# Fitting an antibody Fv to a TonB C-terminal domain

The site on this target, the TonB C-terminal protein from Weeksellaceae, mixes charged side chains with exposed hydrophobic ones across loops and helices. A binder has to cover the greasy patches without burying a charge that lacks a partner.

Target sequence: MKKFAFLLLLSICNLCFSQETYNVKTVDQFAIYPTCKDSIDKFAECFDQKLNEDLQTKLSKIKLDKILKTQGEYFAKLNFVVDEEGNFTNIRISGNDVLGRISKEVLLKINNEQIDNETKISPALLNGNPVKINYAVPVKYVIK

Starting Fv: VH: DVQLQESGPSLVKPSQTLSLTCSVTGDSVRREAWSWIRKFPGNRLEYMGYVNRKGKSGYNPSLKSRISITRDTSKNQYYLDLNSVTTEDTATYYCANRDLKYWGQGTLVTVSA VL: DIVLTQSPATLSVTPGNSVSLSCRASQSIARNLHWYQQKSHESPRLLIKFAAALESGIPSRFSGSGSGTDFTLSINSVETEDFGMYFCQQDFNPPATFGGGTKLEIK

Predicted structure:
């Protein structure tokens, strides 16, 4: 009874995969960050490295110490989807609210610049089809 | 449904500027990036360039000194200007969206004295 | 620029037989290779994106494979409406480039 119901849900979910979001281990080719085109075997690792570098570079230009005001370490996490067009969507924040909201705006700016400069992310692929993937970026900022 | 239609002269004299218009229906020119492609006699295709959502353009380096792609969002049109043409610019010119999924019917432009 | 080399230049086939068309890239383009069909007096028609993803409305007798530098378009049981030109196209590195085409013609 319970095993049959579980198998039935798995069969229904096969149709749902065209609507579902995936992770790095379930796709045939991870999304390709624009500066990662030479990292054929390591698209996911390069994506993580390059996105984090771009995020930190843009955050470093913001006077966060004037906004956060108190010395210390601040932590936020951005959870989002890289969609079938290579865009960042469904961005959710956790941790420090101010750092999170600022980091979300920076993430959107990165994506908009990619679109406007024709340096777009290539989408992740499963069975040759573009698919959505879940992604998370931790953000740390230190005011000394 | 997105539809694209090229218009402009079919005959241009050498050294003149080739100017074409693409009229877009079913989508807003402001919302996407739009491309020009040409097909030479002998079936060689060349991507010419684009205009993006911000009105900035990018060009094939082979054409950069001669090409301009612009848009008019109020008319829902975008344009190709190719300066100093020669007979080697004789081709069928297509407008298309940036992803090259939706194409116009194409217009043959002959460059001849 | 990335050069795409298509072979053969012309392929003669009797309807009902199957064919494969080759596209080779001068450097790796991952799976960012797309296939187009162009019949006489028509605009190019997108068949396959990302090496293997069949576009909506394209018959299932069309399929694609490959990654890196070597790509194949296959047509299982060629039909009379399939005759025409076939182009591969890459958008991995600007500028986008096209292959020289393969003419599929009746034998």
């Amino acid at each position: 009874m319970k095993k049959f119901a579980f198998l039935l849900l798995l069969s229904i979910c096969n149709l749902c995969f065209s609507q579902e979001t995936y992770n790095v281990k379930t796709v045939d080719q991870f999304a390709i960050y624009p500066t990662c085109k030479d990292s054929i075997d390591k698209f996911a690792e390069c994506f993580d490295q390059k996105l984090n570098e771009d995020l930190q570079t843009k955050l470093s230009k913001i006077k966060l110490d004037k906004i956060l005001k108190t010395q210390g370490e601040y932590f936020a996490k951005l959870n989002f989807v890289v969609d079938e067009e290579g865009n960042f969507t469904n961005i959710r924040i956790s941790g420090n609210d101010v750092l999170g909201r600022i980091s979300k705006e920076v993430l959107l700016k990165i994506n908009n610049e990619q679109i406007d400069n024709e340096t777009k992310i290539s989408p992740a692929l499963l069975n040759g089809n573009p698919v959505k993937i879940n992604y998370a970026v931790p953000v740390k900022y230190v005011i000394k | 449904d997105v539809q694209l239609q090229e218009s402009g002269p079919s005959l241009v004299k050498p050294s003149q500027t080739l100017s074409l218009t693409c009229s877009v229906t079913g989508d807003s020119v402001r919302r996407e990036a739009w491309s020009w492609i040409r097909k030479f006699p002998g079936n060689r295709l060349e991507y010419m360039g684009y205009v993006n959502r911000k009105g900035k353009s990018g060009y094939n380096p082979s054409l950069k000194s001669r090409i301009s792609i612009t848009r008019d969002t109020s008319k829902n049109q975008y344009y190709l200007d190719l300066n100093s043409v020669t007979t080697e610019d004789t081709a069928t010119y297509y407008c298309a969206n940036r992803d090259l999924k939706y194409w116009g019917q194409g217009t043959l432009v002959t460059v001849s004295a | 620029d990335i050069v795409l080399t298509q072979s053969p230049a012309t392929l003669s086939v009797t309807p009902g037989n199957s064919v494969s068309l080759s596209c080779r890239a001068s450097q790796s383009i991952a799976r960012n290779l797309h296939w187009y069909q162009q019949k006489s007096h028509e605009s190019p028609r997108l068949l396959i994106k990302f090496a293997a993803a069949l576009e909506s409305g394209i018959p299932s007798r069309f399929s694609g494979s490959g990654s890196g530098t070597d790509f194949t378009l296959s047509i299982n049981s060629v039909e009379t409406e399939d005759f025409g030109m076939y182009f591969c196209q890459q958008d991995f590195n600007p500028p986008a480039t096209f292959g020289g085409g393969t003419k599929l013609e009746i034998k």

All structures and effects here come from computational prediction, not measurement. Numbering is sequential along each chain rather than by an antibody scheme. Binder residues are marked VH or VL, and all others belong to the target. Each mutant is built on and compared with the working design, meaning the best so far.

## 1. VH Arg53 to Asn, VH Asp99 to Met, VL Phe92 to Leu

VH Arg53 lies against target Ile115 and forms a salt bridge with Asp116, while VH Asp99 grazes Lys120. VL Phe92 rests on Lys37 and hydrogen-bonds to it through its own backbone.

Carrying these mutations, the binder is predicted to attach less firmly. No reliable bound structure emerges, but the lost salt bridge is a plausible cause.

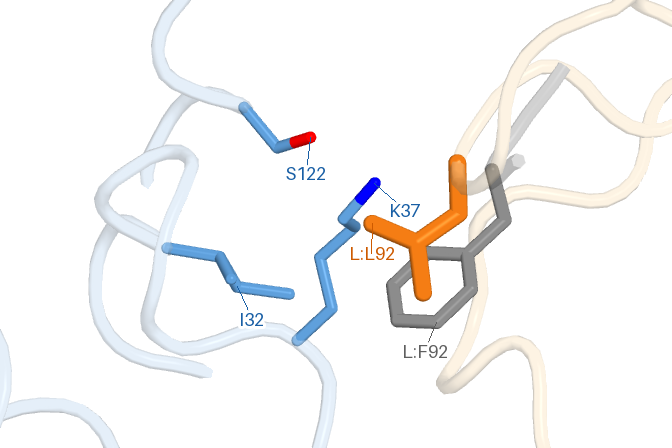
VL Phe92 to Leu, with the old side chain gray, the new one orange, and target Ile32, Lys37 and Ser122 blue. Each close-up shows one of several predicted models, with close polar atoms joined by dashes; some don't hold up in repeat predictions, and the text doesn't count them.

## 2. VL Phe50 to Gly, VL Phe92 to Tyr

VL Phe50 covers target Pro123, Leu125 and Pro130, and VL Phe92 meets Lys37.

With both mutations installed, the Fv is expected to prove an inferior binder. Its placement is uncertain, though glycine presumably leaves that hydrophobic patch bare.

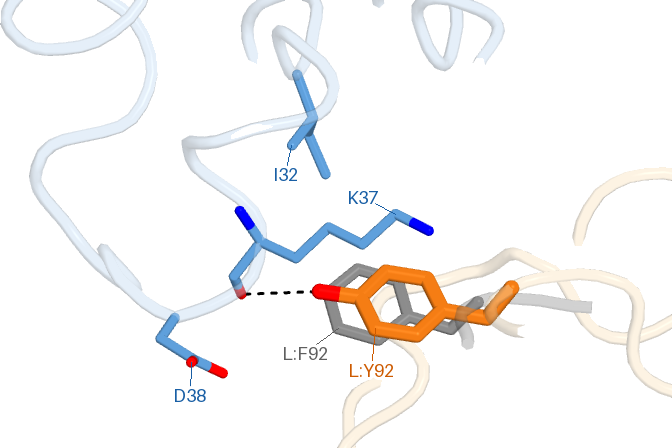
VL Phe92 to Tyr beside target Ile32, Lys37 and Asp38.

## 3. VH Lys54 to Arg, VL Phe92 to Asn

VH Lys54 leans on target Asp116, and VL Phe92 on Lys37.

Edited this way, the binder is modelled to bind less strongly, with no dependable geometry. Arginine keeps the charge, so losing the aromatic ring seems the likelier problem, although neither change is tested alone.

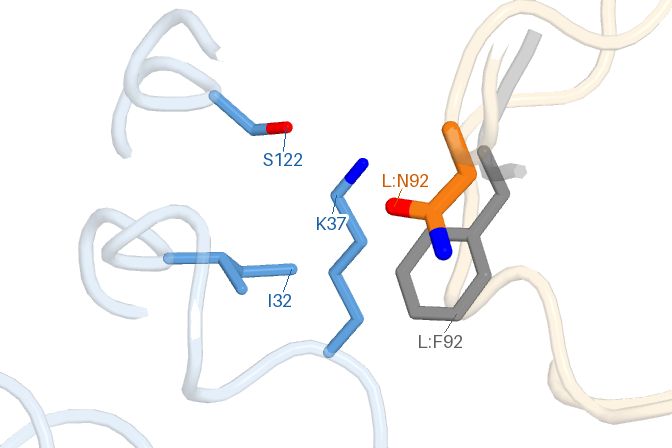
VL Phe92 to Asn near target Ile32, Lys37 and Ser122.

## 4. VL Ala53 to Ser, VL Asn93 to Glu

VL Ala53 sits against target Asn129, while VL Asn93 only brushes Lys37.

The mutant carrying this pair is predicted to attach less firmly. Its contacts are unresolved, but the new glutamate may be repelled by nearby target Asp38.

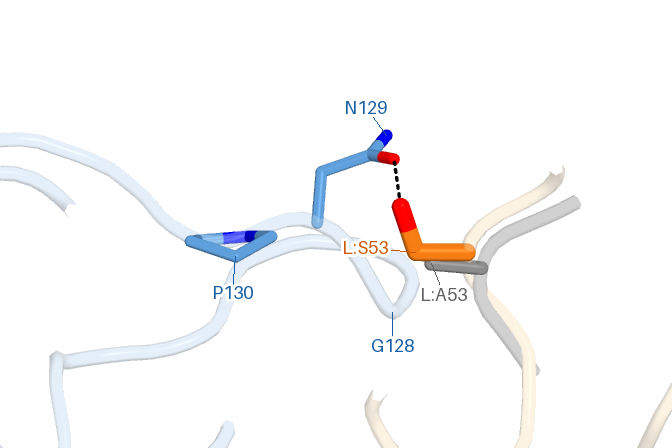
VL Ala53 to Ser with target Gly128, Asn129 and Pro130.

## 5. VH Arg53 to Tyr, VL Phe92 to Tyr

VH Arg53 engages target Ile115 and Asp116 on a helix, and VL Phe92 holds Lys37 in a loop.

With the tyrosines installed, the prediction is an inferior binder with no settled orientation. Tyrosine could cover Ile115 but cannot balance the charge on Asp116, which may be the cost.

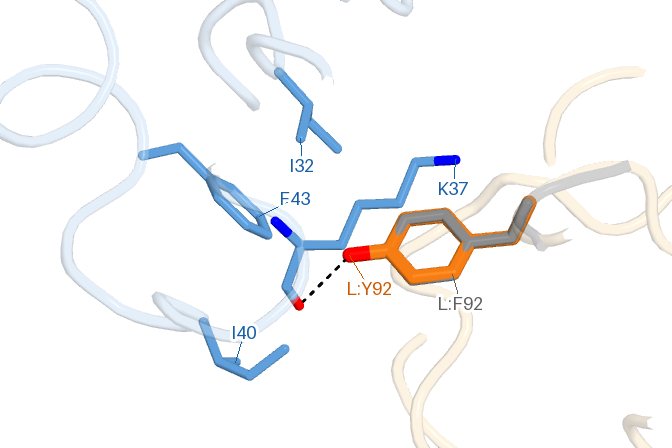
VL Phe92 to Tyr among target Ile32, Lys37, Ile40 and Phe43.

## 6. VH Arg53 to Tyr, VL Ser28 to Gln, VL Asn93 to Tyr

VH Arg53 pairs with target Asp116, whereas VL Ser28 and VL Asn93 scarcely reach Ile40 and Lys37, respectively.

If so mutated, the binder is expected to bind less strongly. The complex is too uncertain to read, but removal of the arginine is again a reasonable suspect.

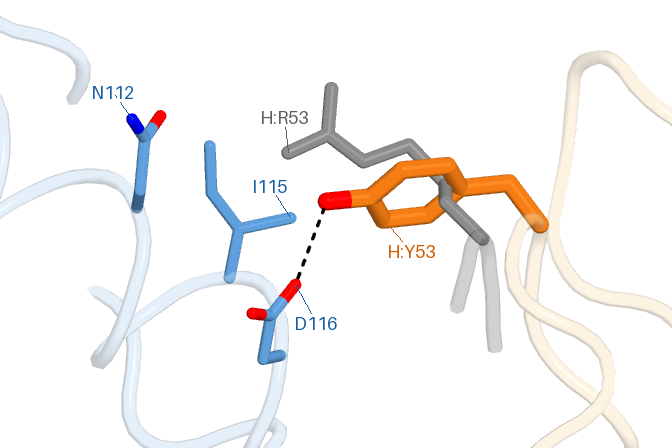
VH Arg53 to Tyr beside target Asn112, Ile115 and Asp116.

## 7. VH Lys56 to Asn, VL Asn32 to Tyr

VH Lys56 has no consistent target contact, and VL Asn32 hydrogen-bonds to target Ser122.

Carrying these changes, the Fv is computed to attach less firmly and cannot be placed with confidence. Tyrosine may be too bulky for the space beside Ser122.

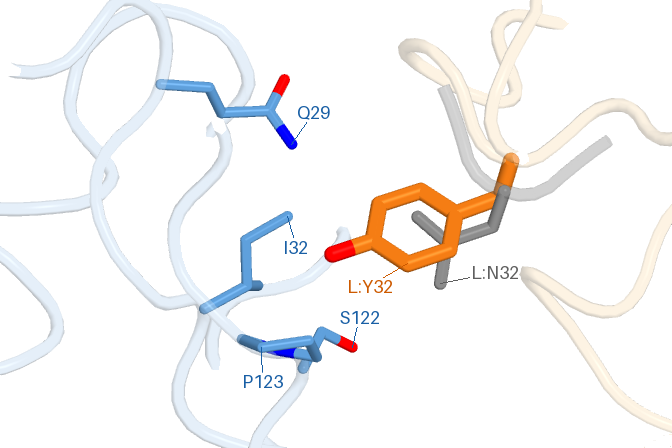
VL Asn32 to Tyr with target Gln29, Ile32, Ser122 and Pro123.

## 8. VL Ser28 to Lys, VL Asn93 to Lys

Both original residues make only glancing contact, VL Ser28 with target Ile40 and VL Asn93 with Lys37.

With the lysines installed, the Fv is predicted to be a superior binder, and it becomes the working design. VL Lys28 lies against Ile40, while VL Lys93 runs alongside Lys37 and forms a salt bridge with Asp38. Lysine probably suits this edge because its long hydrocarbon stem can pack while its tip reaches an acid or water. Either mutation could supply the gain.

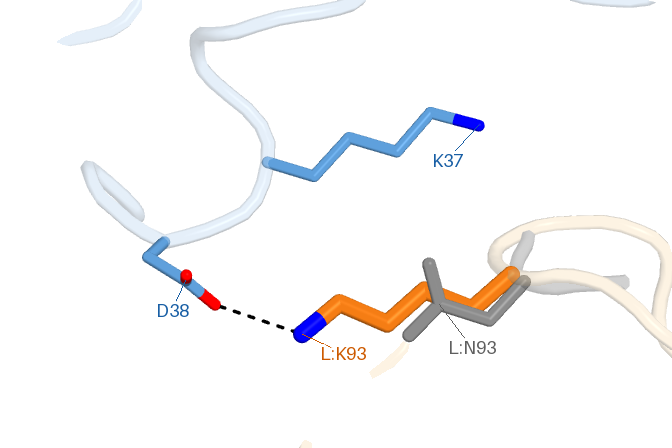
VL Asn93 to Lys next to target Lys37 and Asp38.

## 9. VH Lys54 to Tyr, VL Arg31 to Thr

In the new working design, VH Lys54 forms a salt bridge with target Asp116, and VL Arg31 rests on Leu125.

Edited like this, the binder is expected to bind far less strongly. No trustworthy arrangement appears, but tyrosine gives up the charge pair and threonine may be too short to reach Leu125.

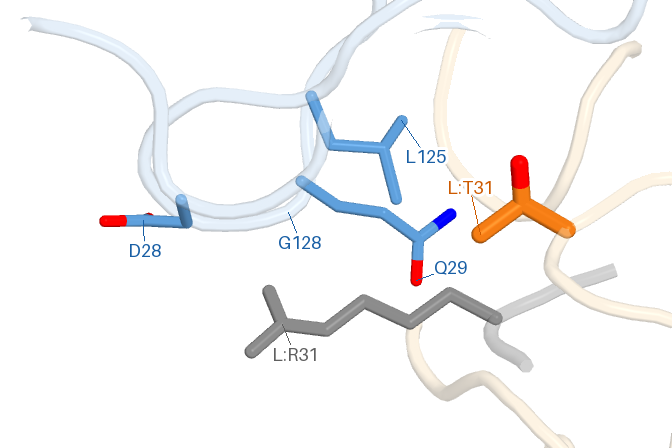
VL Arg31 to Thr near target Asp28, Gln29, Leu125 and Gly128.

## 10. VH Arg98 to Asn, VL Arg31 to Tyr, VL Phe92 to Leu

VH Arg98, in CDR-H3, makes a salt bridge with target Glu118. VL Arg31 contacts Leu125, and VL Phe92 contacts Lys37.

Carrying all three mutations, the binder is predicted to attach far less firmly. Its position is unresolved. Stripping Glu118 of its partner plausibly hurts, perhaps along with poorer VL packing.

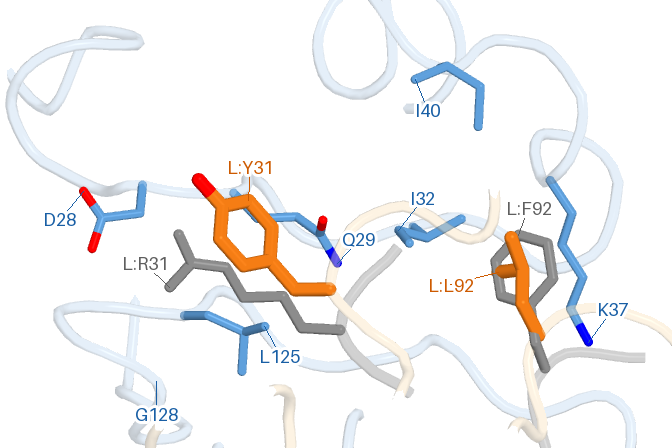
VL Arg31 to Tyr and VL Phe92 to Leu, with target residues including Lys37 and Leu125.

## 11. VH Arg53 to Phe, VL Arg31 to Asn, VL Phe92 to Asn

VH Arg53 now hydrogen-bonds to target Asn112 besides engaging Ile115 and Asp116. VL Arg31 and VL Phe92 still cover Leu125 and Lys37.

With these installed, the Fv is modelled as a far inferior binder without a clear docking mode. It probably loses polar anchoring and packing together.

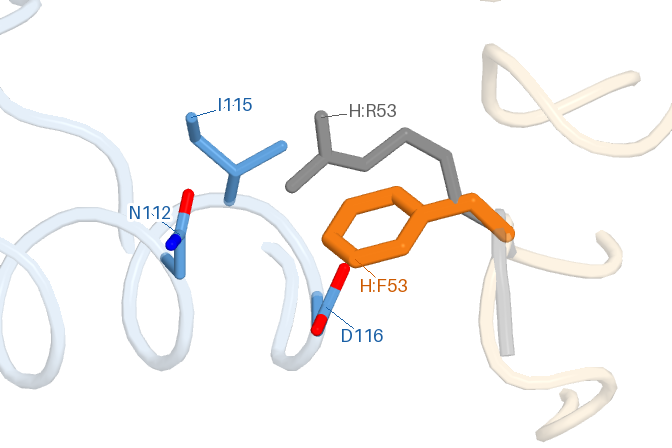
VH Arg53 to Phe, overlaid on the earlier design's pose, with target Asn112, Ile115 and Asp116.

## 12. VH Ala33 to Leu, VL Phe92 to Tyr

VH Ala33 makes no lasting target contact, while VL Phe92 lies on target Lys37.

If given these mutations, the binder is predicted to bind more strongly, so both join the working design. VH Leu33 reaches Ile115 and Asp116. VL Tyr92 keeps the old contacts and adds a hydrogen bond to the Lys37 backbone. Nearby, VH Arg53 takes over from VH Lys54 in packing against Asp116.

The same tyrosine appears in mutants 2 and 5, suggesting that its companions cause those losses. Here leucine probably fills a gap, but the credit cannot be divided.

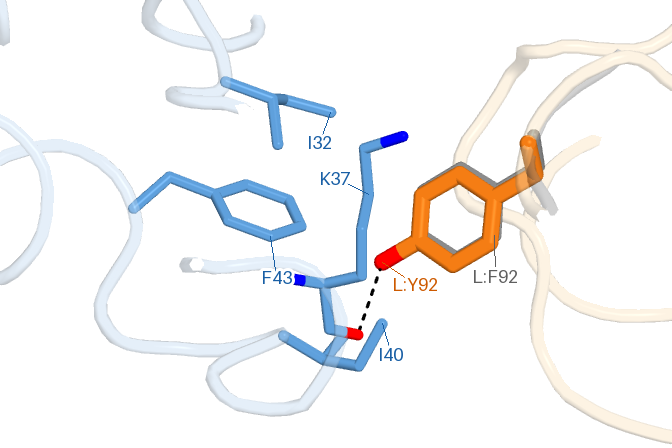
VL Phe92 to Tyr with target Ile32, Lys37, Ile40 and Phe43.

## 13. VH Tyr50 to Gly, VL Phe50 to Asp

VH Tyr50 presses against target Glu118, and VL Phe50 spans Pro123, Leu125 and Pro130.

Carrying this pair, the binder is expected to attach far less firmly. No convincing complex forms in the model. Both rings are gone, and a carboxylate facing the hydrophobic patch is likely costly to bury.

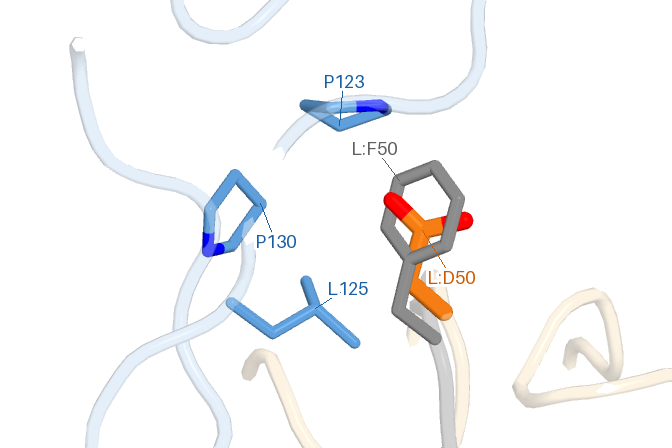
VL Phe50 to Asp, overlaid on the earlier design's pose, with target Pro123, Leu125 and Pro130.

## 14. VL Phe50 to Tyr, VL Ala52 to Asn

VL Phe50 occupies the target's proline and leucine patch, and VL Ala52 skims Gly128.

With these modest changes installed, the prediction is a far inferior binder. There are no reliable contacts to explain the drop. The added hydroxyl may be buried without a partner, or asparagine may crowd the target loop.

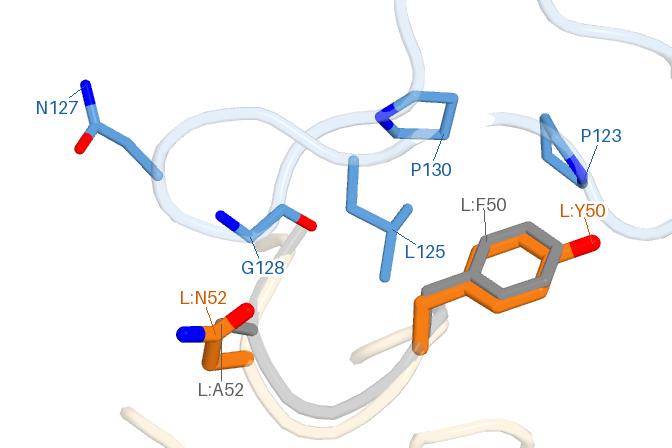
VL Phe50 to Tyr and VL Ala52 to Asn beside target Pro123, Leu125, Asn127, Gly128 and Pro130.

## 15. VH Glu32 to Gln, VH Tyr50 to Thr, VL Asn32 to Leu

VH Glu32 has no persistent target contact. VH Tyr50 touches target Glu118, and VL Asn32 hydrogen-bonds to Ser122.

So edited, the binder is computed to bind more strongly and becomes the working design. VH Thr50 still touches Glu118, VL Leu32 trades the hydrogen bond for packing against Ser122, and VH Gln32 remains without a steady partner.

These contacts do not clearly explain the gain. Removing a negative charge may help near the target's acids, and leucine may fit where the tyrosine of mutant 7 seems too large.

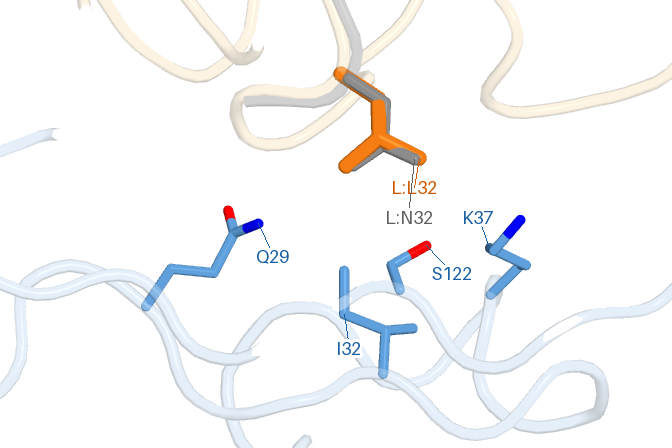
VL Asn32 to Leu among target Gln29, Ile32, Lys37 and Ser122.

## 16. VH Leu33 to Asp, VH Asn52 to His, VH Arg98 to Lys

VH Leu33 now contacts target Ile115 and Glu118. VH Asn52 hydrogen-bonds to the Asp116 backbone, and VH Arg98 pairs with Glu118.

Carrying these mutations, the Fv is predicted to attach far less firmly, with no well-defined placement. Aspartate probably repels the target's acids, while histidine and lysine may not reproduce the original bonding geometry.

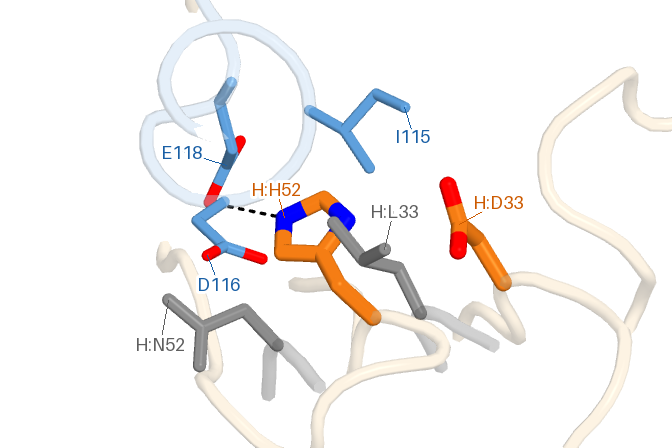
VH Asn52 to His and VH Leu33 to Asp with target Ile115, Asp116 and Glu118.

## 17. VL Ala30 to Lys, VL Phe50 to His, VL Asp91 to Ile

VL Ala30 abuts target Phe43, VL Phe50 covers Pro123, Leu125 and Pro130, and VL Asp91 just brushes Lys37.

With these installed, the Fv is expected to prove a far inferior binder. New contacts cannot be assigned, but lysine may crowd Phe43, and histidine may be too polar for the hydrophobic patch.

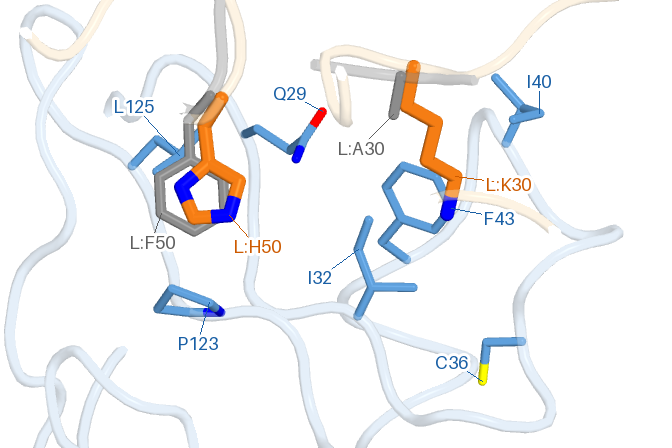
VL Phe50 to His and VL Ala30 to Lys, overlaid on the earlier design's pose, with target residues including Phe43, Pro123 and Leu125.

## The resulting design and what the target wants

The best design is mutant 15, which also carries the mutations from mutants 8 and 12. It is predicted to bind far better than the starting Fv, through a confidently modelled interface.

Final Fv: VH: DVQLQESGPSLVKPSQTLSLTCSVTGDSVRRQLWSWIRKFPGNRLEYMGTVNRKGKSGYNPSLKSRISITRDTSKNQYYLDLNSVTTEDTATYYCANRDLKYWGQGTLVTVSA VL: DIVLTQSPATLSVTPGNSVSLSCRASQKIARLLHWYQQKSHESPRLLIKFAAALESGIPSRFSGSGSGTDFTLSINSVETEDFGMYFCQQDYKPPATFGGGTKLEIK

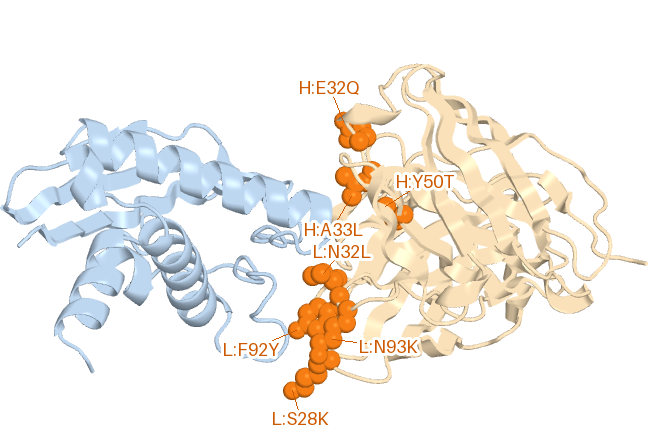
The final complex, with the target pale blue, the binder pale orange, and side chains that differ from the start as orange spheres.

Around target Ile115, Asp116 and Glu118, the predictions favor positive charge backed by hydrophobic packing. VH Arg53 and VH Arg98 pair with the acids, VH Asn52 bonds to the target backbone, and VH Leu33 covers Ile115. VH Thr50 suggests that no ring is needed against Glu118.

On the target loop from Ser122 to Pro130, they favor a nonpolar ring at VL Phe50, supported by the long VL Arg31 and aliphatic VL Leu32, with small VL Ala53 bonding backbone to backbone with Gly128. From Lys37 to Phe43, they favor aromatic VL Tyr92, small VL Ala30, and the long, positive VL Lys28 and VL Lys93.

The changes to avoid are placing acids near the target's acids, removing the interface arginines, replacing VL Phe50 with anything tiny or more polar, and dropping the ring at VL position 92. Every mutant combines mutations, so these preferences are inferred from patterns rather than established one residue at a time.